A binder to this site on an anti-sigma factor antagonist from Cryptosporangium faced a problem of mixed chemistry. The surface, built from helices, strands and loops, placed small nonpolar side chains among acidic and basic ones. Covering the former is generally favorable, whereas shielding the latter from water is costly unless they receive suitable partners.

The target sequence was: MRERQGRAVGARSATRSKPESFGRLRVTVDDREHYALVTVAGEVDVTTGSQLREPLHELVEQRKHRHVVDLREVTFLDSTGLGILVSDHKRLRDRDGSLHVVTVPGIVSRVFRLTGVDRVVPLVDTIEQAEEALGLSPNRP

The starting binder was a nanobody (VHH) with the sequence: QVQLVESGGGLVQVGGSLRLSCVVSGSDFSLYIVGWYRQAPGKRREMVADIYFNGATYYAGSVKGRFTISRDNAKKTSYLQMNNVKPEDTGVYYCRLLFRRAYWGQGTQVTVSS

Co-folded model of the target and the binder:
Amino acid sequence: MRERQGRAVGARSATRSKPESFGRLRVTVDDREHYALVTVAGEVDVTTGSQLREPLHELVEQRKHRHVVDLREVTFLDSTGLGILVSDHKRLRDRDGSLHVVTVPGIVSRVFRLTGVDRVVPLVDTIEQAEEALGLSPNRP
Amino acid sequence: QVQLVESGGGLVQVGGSLRLSCVVSGSDFSLYIVGWYRQAPGKRREMVADIYFNGATYYAGSVKGRFTISRDNAKKTSYLQMNNVKPEDTGVYYCRLLFRRAYWGQGTQVTVSS
Repeated sequence: MRERQGRAVGARSATRSKPESFGRLRVTVDDREHYALVTVAGEVDVTTGSQLREPLHELVEQRKHRHVVDLREVTFLDSTGLGILVSDHKRLRDRDGSLHVVTVPGIVSRVFRLTGVDRVVPLVDTIEQAEEALGLSPNRP
Repeated sequence: QVQLVESGGGLVQVGGSLRLSCVVSGSDFSLYIVGWYRQAPGKRREMVADIYFNGATYYAGSVKGRFTISRDNAKKTSYLQMNNVKPEDTGVYYCRLLFRRAYWGQGTQVTVSS
């Protein structure tokens, strides 16, 4: 049995856009004044992991050492994804920085609890709570 | 509700030592990541040390080897032992508790004099 996959080869990967942002994983970076917001949507696994790992590494090279990673639109996260987040946490701690991960109740947050990653990487429910944890909220009681 | 009270701040000479305490009420203290942060006038609040509920600790590079964070879950208290203090350690020191959201204390002033 033979499978064939016809695919047109483009002249170049991208001229104005980032085609890889439309695959199974989308990562958007919003470089804010006091932290970088990294929004992740889709599936994080061995085949997509570089799309998350590389932006996190770039932020550290740019001396942005406070990351808020929003996983609320993530539909699948395996050991590759967990390892990327644990590595980012360790790298940031070595540079006086921090990682906060935004989740909602569901399969992703349960994976964090079952693996014990929530004991290493701080979890919050909202971006506002991440800002409160960083001491940035203009919170008035 | 959750309340945090820092204490132990004051005037300390360069090279001296000081111990800060953070006493917590109204919560299950054992669930929290406890942090100490500081803020000098005109600067952003910065992390000094964190201690996790599993006992793991992390320190800012500027205080590593000089400061020690600890916790006593039975007393619902965290301590920051500050040794060999330097003028740049001057600031207001805040205790932070983190479990899904953060709670901050009112702060305690530390002033390092030469």

All structures, and all verdicts on whether a change helped or hurt binding, were computed rather than measured. Residues were numbered sequentially along each chain, without an antibody numbering scheme. Each design was made from, and compared with, the best one so far, termed the incumbent.

The first design combined Tyr52Glu and Tyr58Ile in the binder's CDR2 and was predicted to bind far worse than the starting nanobody. Tyr52 had rested against target His89, Arg119 and Val120 and hydrogen-bonded to the Val120 backbone, while Tyr58 had hydrogen-bonded to His89 and leaned on Arg93. The variant could not be placed reliably on the target. Loss of broad aromatic surfaces was a plausible cause, although the changes could not be separated.

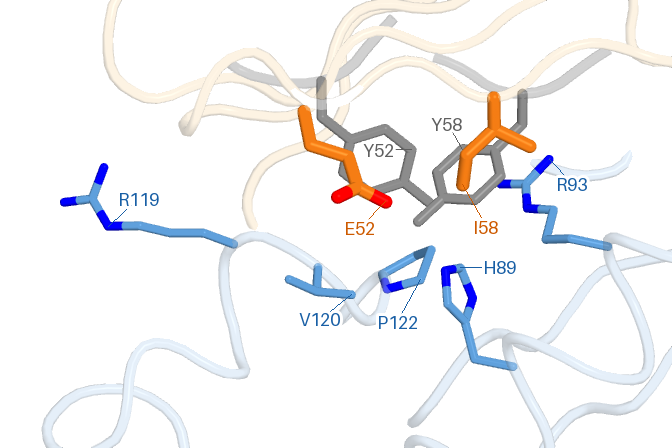
Tyr52Glu and Tyr58Ile near target His89, Arg93, Arg119 and Val120, with old side chains in gray, new ones in orange and target residues in blue. Dashes in these pictures mark polar contacts in a single prediction; the description keeps to bonds found in a majority of the models.

Tyr58Phe alone also scored far below the starting design. Phenylalanine retained the ring that had lain against target Arg93 but lacked the hydroxyl for bonding to His89, and no dependable binding mode emerged. The ring by itself therefore appeared insufficient.

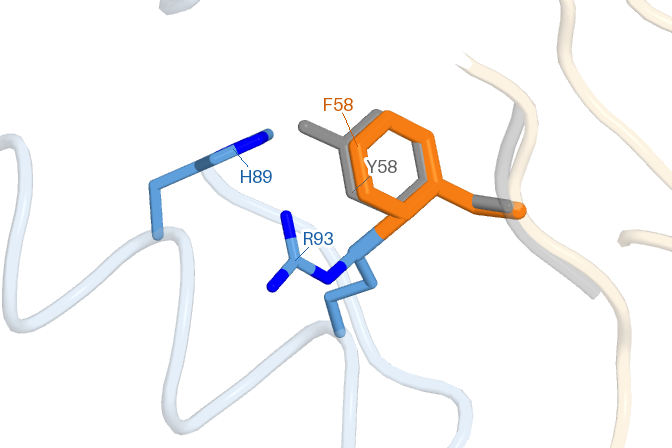
Tyr58Phe beside target His89 and Arg93.

In CDR3, Arg100Leu was predicted to weaken binding greatly. The arginine had formed a salt bridge with target Asp125 and a hydrogen bond to Thr103, while lying along Leu123 and Asp125. Leucine could offer nonpolar contact but neither polar interaction, which probably explained why the modelled complex became uncertain.

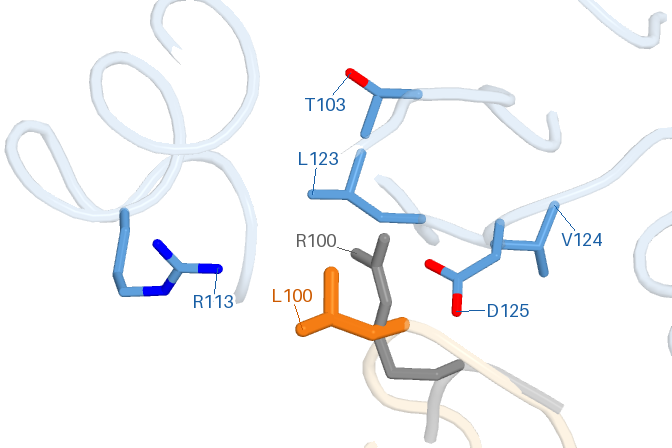
Arg100Leu among target Thr103, Leu123 and Asp125.

Predicted binding was reduced by Asp50Asn in CDR2. Asp50 had sat against target Arg93 in a salt bridge, and without it the binder's placement was doubtful. Because asparagine is similar in size but neutral, the result pointed to the negative charge as the useful property.

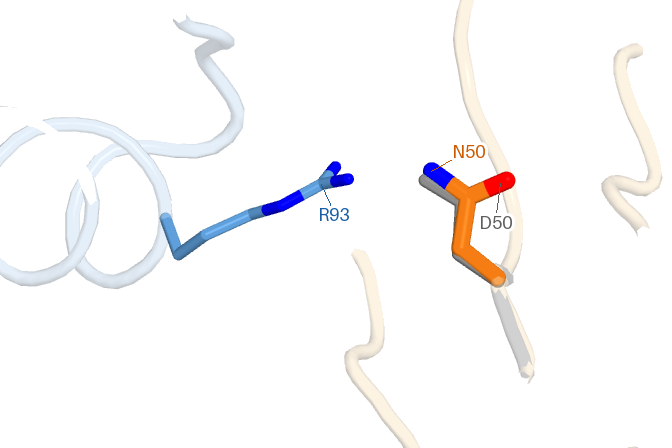
Asp50Asn opposite target Arg93, with the variant superimposed on the earlier design's pose.

The CDR3 change Leu98Ile scored far below the incumbent, which was still the starting design. Leu98 had fitted against target Pro122 and Ala133, whereas its isomer yielded no trustworthy complex. Isoleucine branches closer to the backbone, so this nonpolar patch seemed to discriminate by shape.

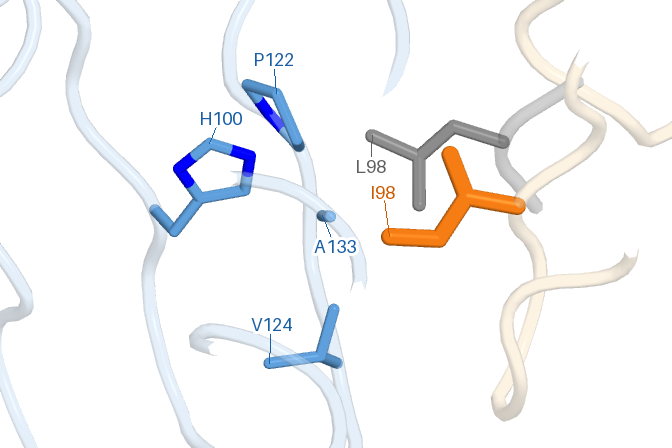
Leu98Ile near target His100, Pro122, Val124 and Ala133.

Phe53Leu in CDR2 was predicted to strengthen binding, and this design became the incumbent. Leucine lay against target Arg119, as phenylalanine had. The binder's adjacent Tyr52 gained contact with target Pro122 but gave up its hydrogen bond to the Val120 backbone. The smaller side chain may have let the loop settle more comfortably, although this exchange of contacts did not clearly explain the gain.

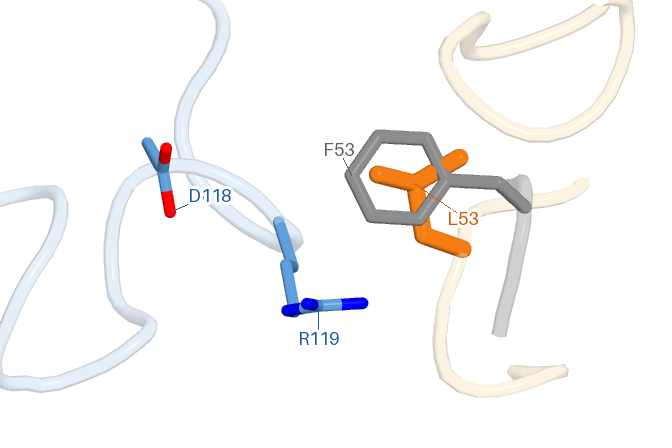
Phe53Leu beside target Asp118 and Arg119.

With Leu53 carried forward, Arg100Asn was predicted to bind much worse. The arginine had engaged target Thr103 and Asp125 through its side chain, and Leu123 and Asp125 through main-chain hydrogen bonds. The variant had no well-defined position on the target. A short, neutral polar group apparently could not replace arginine's reach and charge.

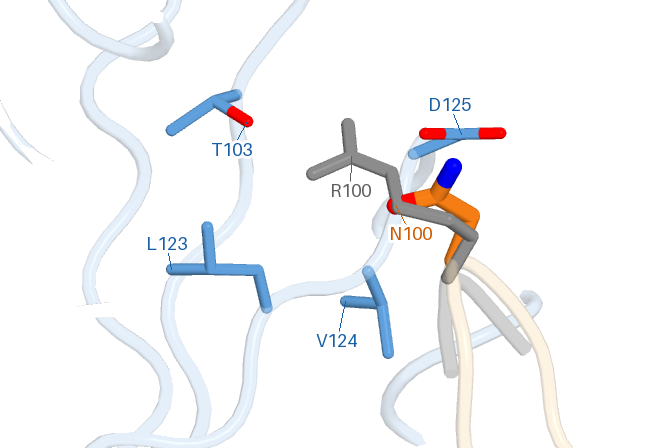
Arg100Asn with target Thr103, Leu123, Val124 and Asp125.

Tyr58Gln sharply reduced predicted binding. In this incumbent, the tyrosine's steady contact was with target Arg93, and glutamine left the docking unresolved. Glutamine can form hydrogen bonds but has no ring, the converse of phenylalanine, so together these designs suggested that the position needed the whole phenol group.

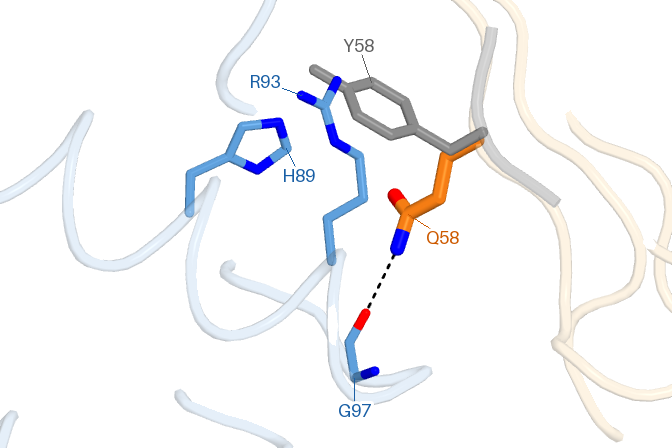
Tyr58Gln near target His89, Arg93 and Gly97.

A design pairing the reversion Leu53Phe with Leu98Thr scored far below the incumbent. Leu53 had touched target Arg119 and Leu98 had touched Pro122, but contacts for their replacements could not be assigned with confidence. Restoring the less favored phenylalanine and presenting a short, polar threonine to a nonpolar patch could both have contributed.

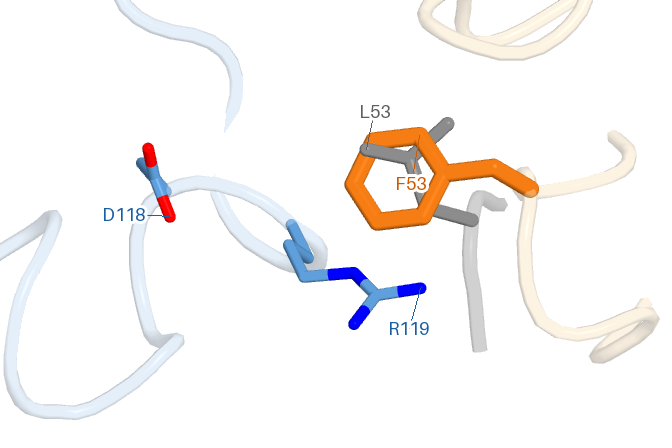
Leu53Phe next to target Asp118 and Arg119.

Phe29Leu in CDR1 together with Asn54Asp in CDR2 improved predicted binding, and both joined Leu53 in the incumbent. Position 29 made no persistent contact with the target before or after. Asn54 had only grazed target Val120, whereas Asp54 settled against it, and the binder's Tyr52 lost its contact with Pro122. A carboxylate is no natural partner for valine, but it may have suited the positive charge of neighboring target Arg119, although no salt bridge appeared. Neither change could be credited alone.

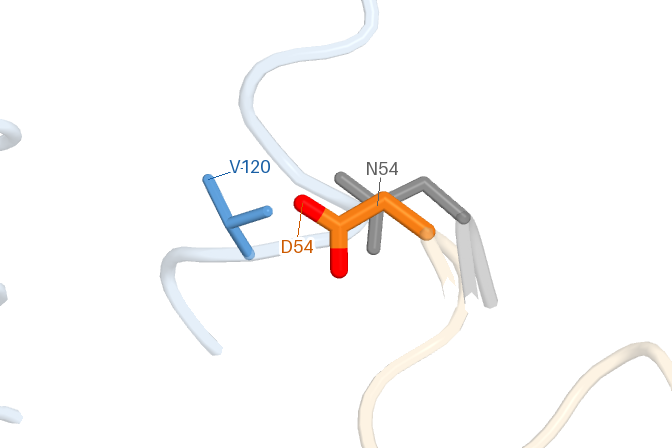
Asn54Asp beside target Val120.

Ile33Ser in CDR1, combined with Leu98Val, was predicted to weaken binding severely. Ile33 had covered target Pro122, but serine made no lasting contact. Leu98 had met Pro122 and Ala133, while valine merely brushed these residues, Leu123 and Val124. New contacts from binder Tyr52 to Pro122 and from binder Ala102 to Glu132 did not compensate. Shortening both side chains probably left the nonpolar patch poorly filled.

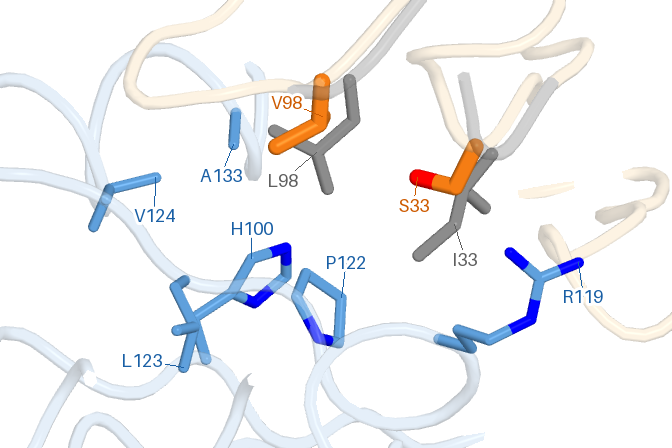
Leu98Val and Ile33Ser around target Pro122, Leu123, Val124 and Ala133.

The design carrying Ala102Met in CDR3 was predicted to bind far worse. The alanine's methyl group had sat against target Ala133, and with methionine no credible arrangement of the complex was found. Facing alanines allow backbones to approach closely, so there may have been no room for a longer chain.

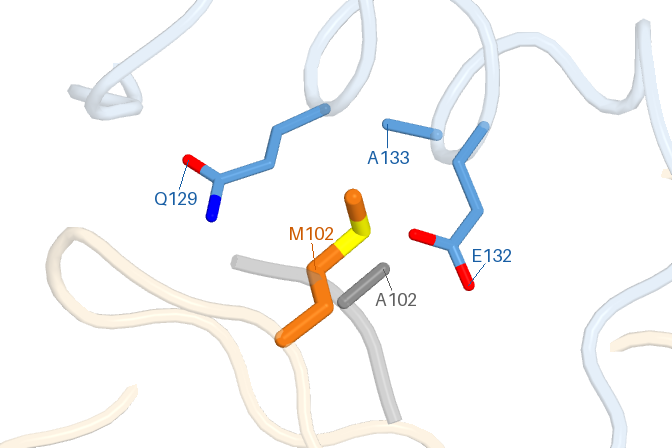
Ala102Met near target Gln129, Glu132 and Ala133.

Ala102Trp likewise scored far below the incumbent. Putting an indole where alanine had met target Ala133 again left the binder's orientation uncertain. That a flexible chain and a rigid ring both fared poorly supported the inference of a size limit against this target helix.

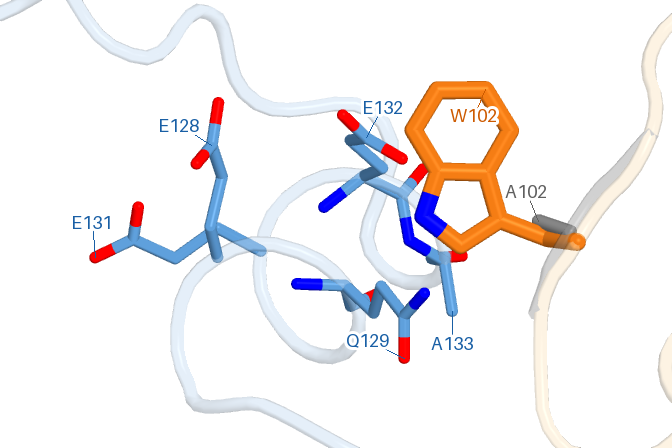
Ala102Trp near target Gln129, Glu132 and Ala133, with the variant overlaid on the earlier design's pose.

Thr57Ile in CDR2 was predicted to strengthen binding greatly and was carried forward. Neither threonine nor isoleucine made sustained contact with the target. Elsewhere in the loop, however, Tyr52 gained contact with target Arg93, and Tyr58 both rested on and hydrogen-bonded to target His89. The benefit thus seemed indirect: isoleucine, branched like threonine but larger and nonpolar, may have steadied the segment that presented these tyrosines.

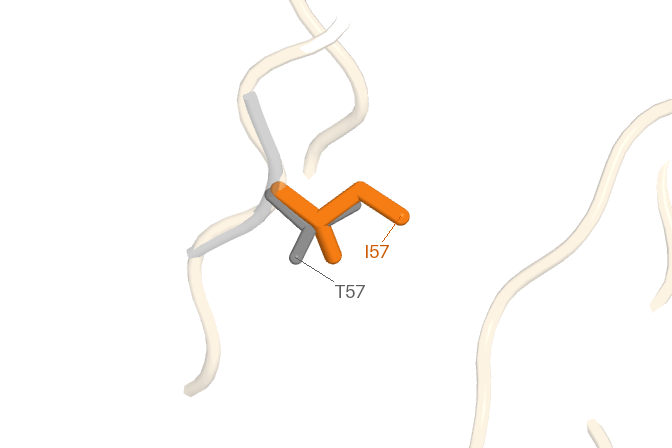
Thr57Ile, with no target residue near enough to be drawn.

Against this new incumbent, the reversions Leu53Phe and Asp54Asn greatly reduced predicted binding. Leu53 had lain against target Arg119 while its backbone hydrogen-bonded to that residue's main chain and side chain. Phe53 kept the contact but lost the bonds. Asn54 only skimmed Arg119 and Val120, where aspartate had sat firmly on Val120, and binder Arg44 came against the like-charged target Arg66. The pair appeared to govern how closely the loop was seated, though their separate shares remained unknown.

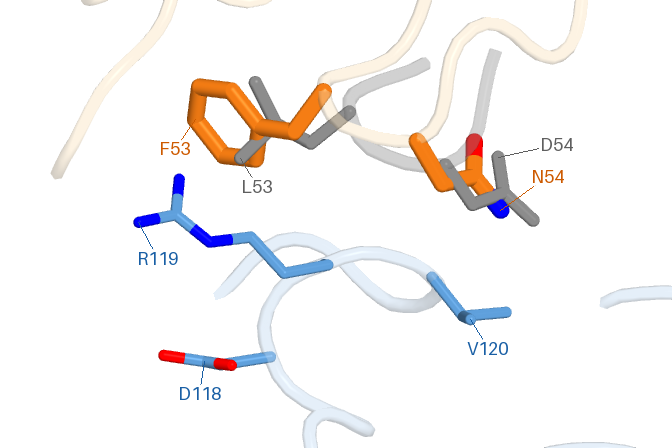
Leu53Phe and Asp54Asn alongside target Asp118, Arg119 and Val120.

Tyr52Leu with Leu53Val scored below the incumbent. Tyr52 had spanned target His89, Arg93 and Val120 and hydrogen-bonded to Arg93, whereas leucine reached only Val120. Val53 kept the contact and main-chain pairing with Arg119 but lost the bond to its side chain. Binder Tyr58 also disengaged from His89, although Asp50 gained close contact with Arg93. The smaller side chains probably loosened the network around His89, but neither change was tested alone.

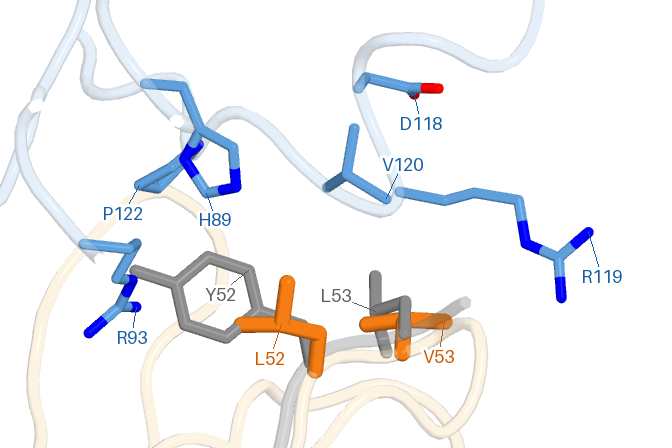
Tyr52Leu and Leu53Val among target His89, Arg93, Arg119 and Val120.

Leu31Phe in CDR1 together with Arg100Asn was predicted to bind much worse. Position 31 had no stable contact with the target in either form. Asn100 made main-chain hydrogen bonds with target Leu123 and Asp125, but lacked the arginine's salt bridge to Asp125, its bond to Thr103 and its close fit against Leu123. An effect of Phe31 could not be excluded, yet the result agreed with the earlier substitutions in suggesting that the arginine side chain itself mattered.

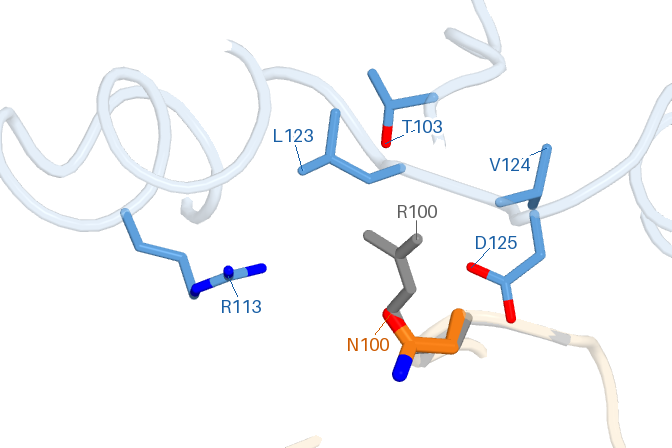
Arg100Asn in the vicinity of target Thr103, Leu123 and Asp125.

The best design overall carried Phe29Leu, Phe53Leu, Asn54Asp and Thr57Ile. It was predicted to bind far better than the starting nanobody, and its interface was modelled with confidence.

Its sequence was: QVQLVESGGGLVQVGGSLRLSCVVSGSDLSLYIVGWYRQAPGKRREMVADIYLDGAIYYAGSVKGRFTISRDNAKKTSYLQMNNVKPEDTGVYYCRLLFRRAYWGQGTQVTVSS

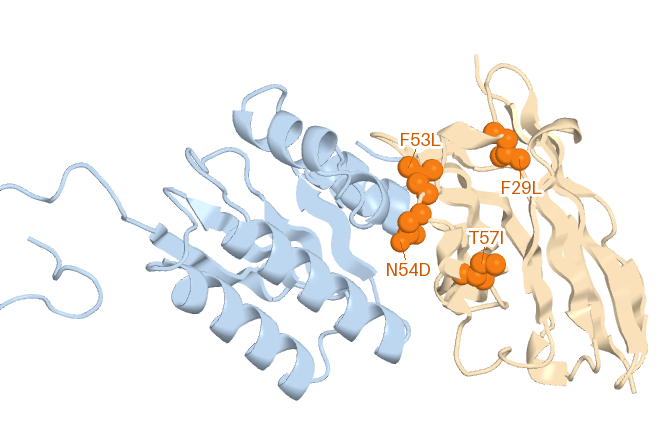
The whole final complex, with the target in pale blue, the binder in pale orange and the side chains that differ from the start as orange spheres.

Taken together, the predictions favored a binder that covered the target's nonpolar patch closely and answered the charges around it. At target Pro122 and Ala133, this meant full-sized aliphatic side chains at binder Ile33 and Leu98, with the specific shape of leucine at 98 and a small residue at 102. Toward target His89 and Arg93, CDR2 fared best with an acid at 50 and tyrosines at 52 and 58. Toward target Asp125 and Thr103, CDR3 fared best with the long, positive side chain of Arg100. Binder Arg101 also paired with target Glu132, and Gly61, Arg96 and Trp104 added hydrogen bonds, but these positions were not varied.

The predicted gains came from around these anchors: leucine rather than phenylalanine at 53, aspartate at 54 (introduced alongside Leu29), and isoleucine at the non-contacting position 57. The predictions disfavored neutralizing position 50 or 100, removing either the ring or the hydroxyl of Tyr58, shortening or reshaping the side chains over target Pro122, and adding bulk at 102.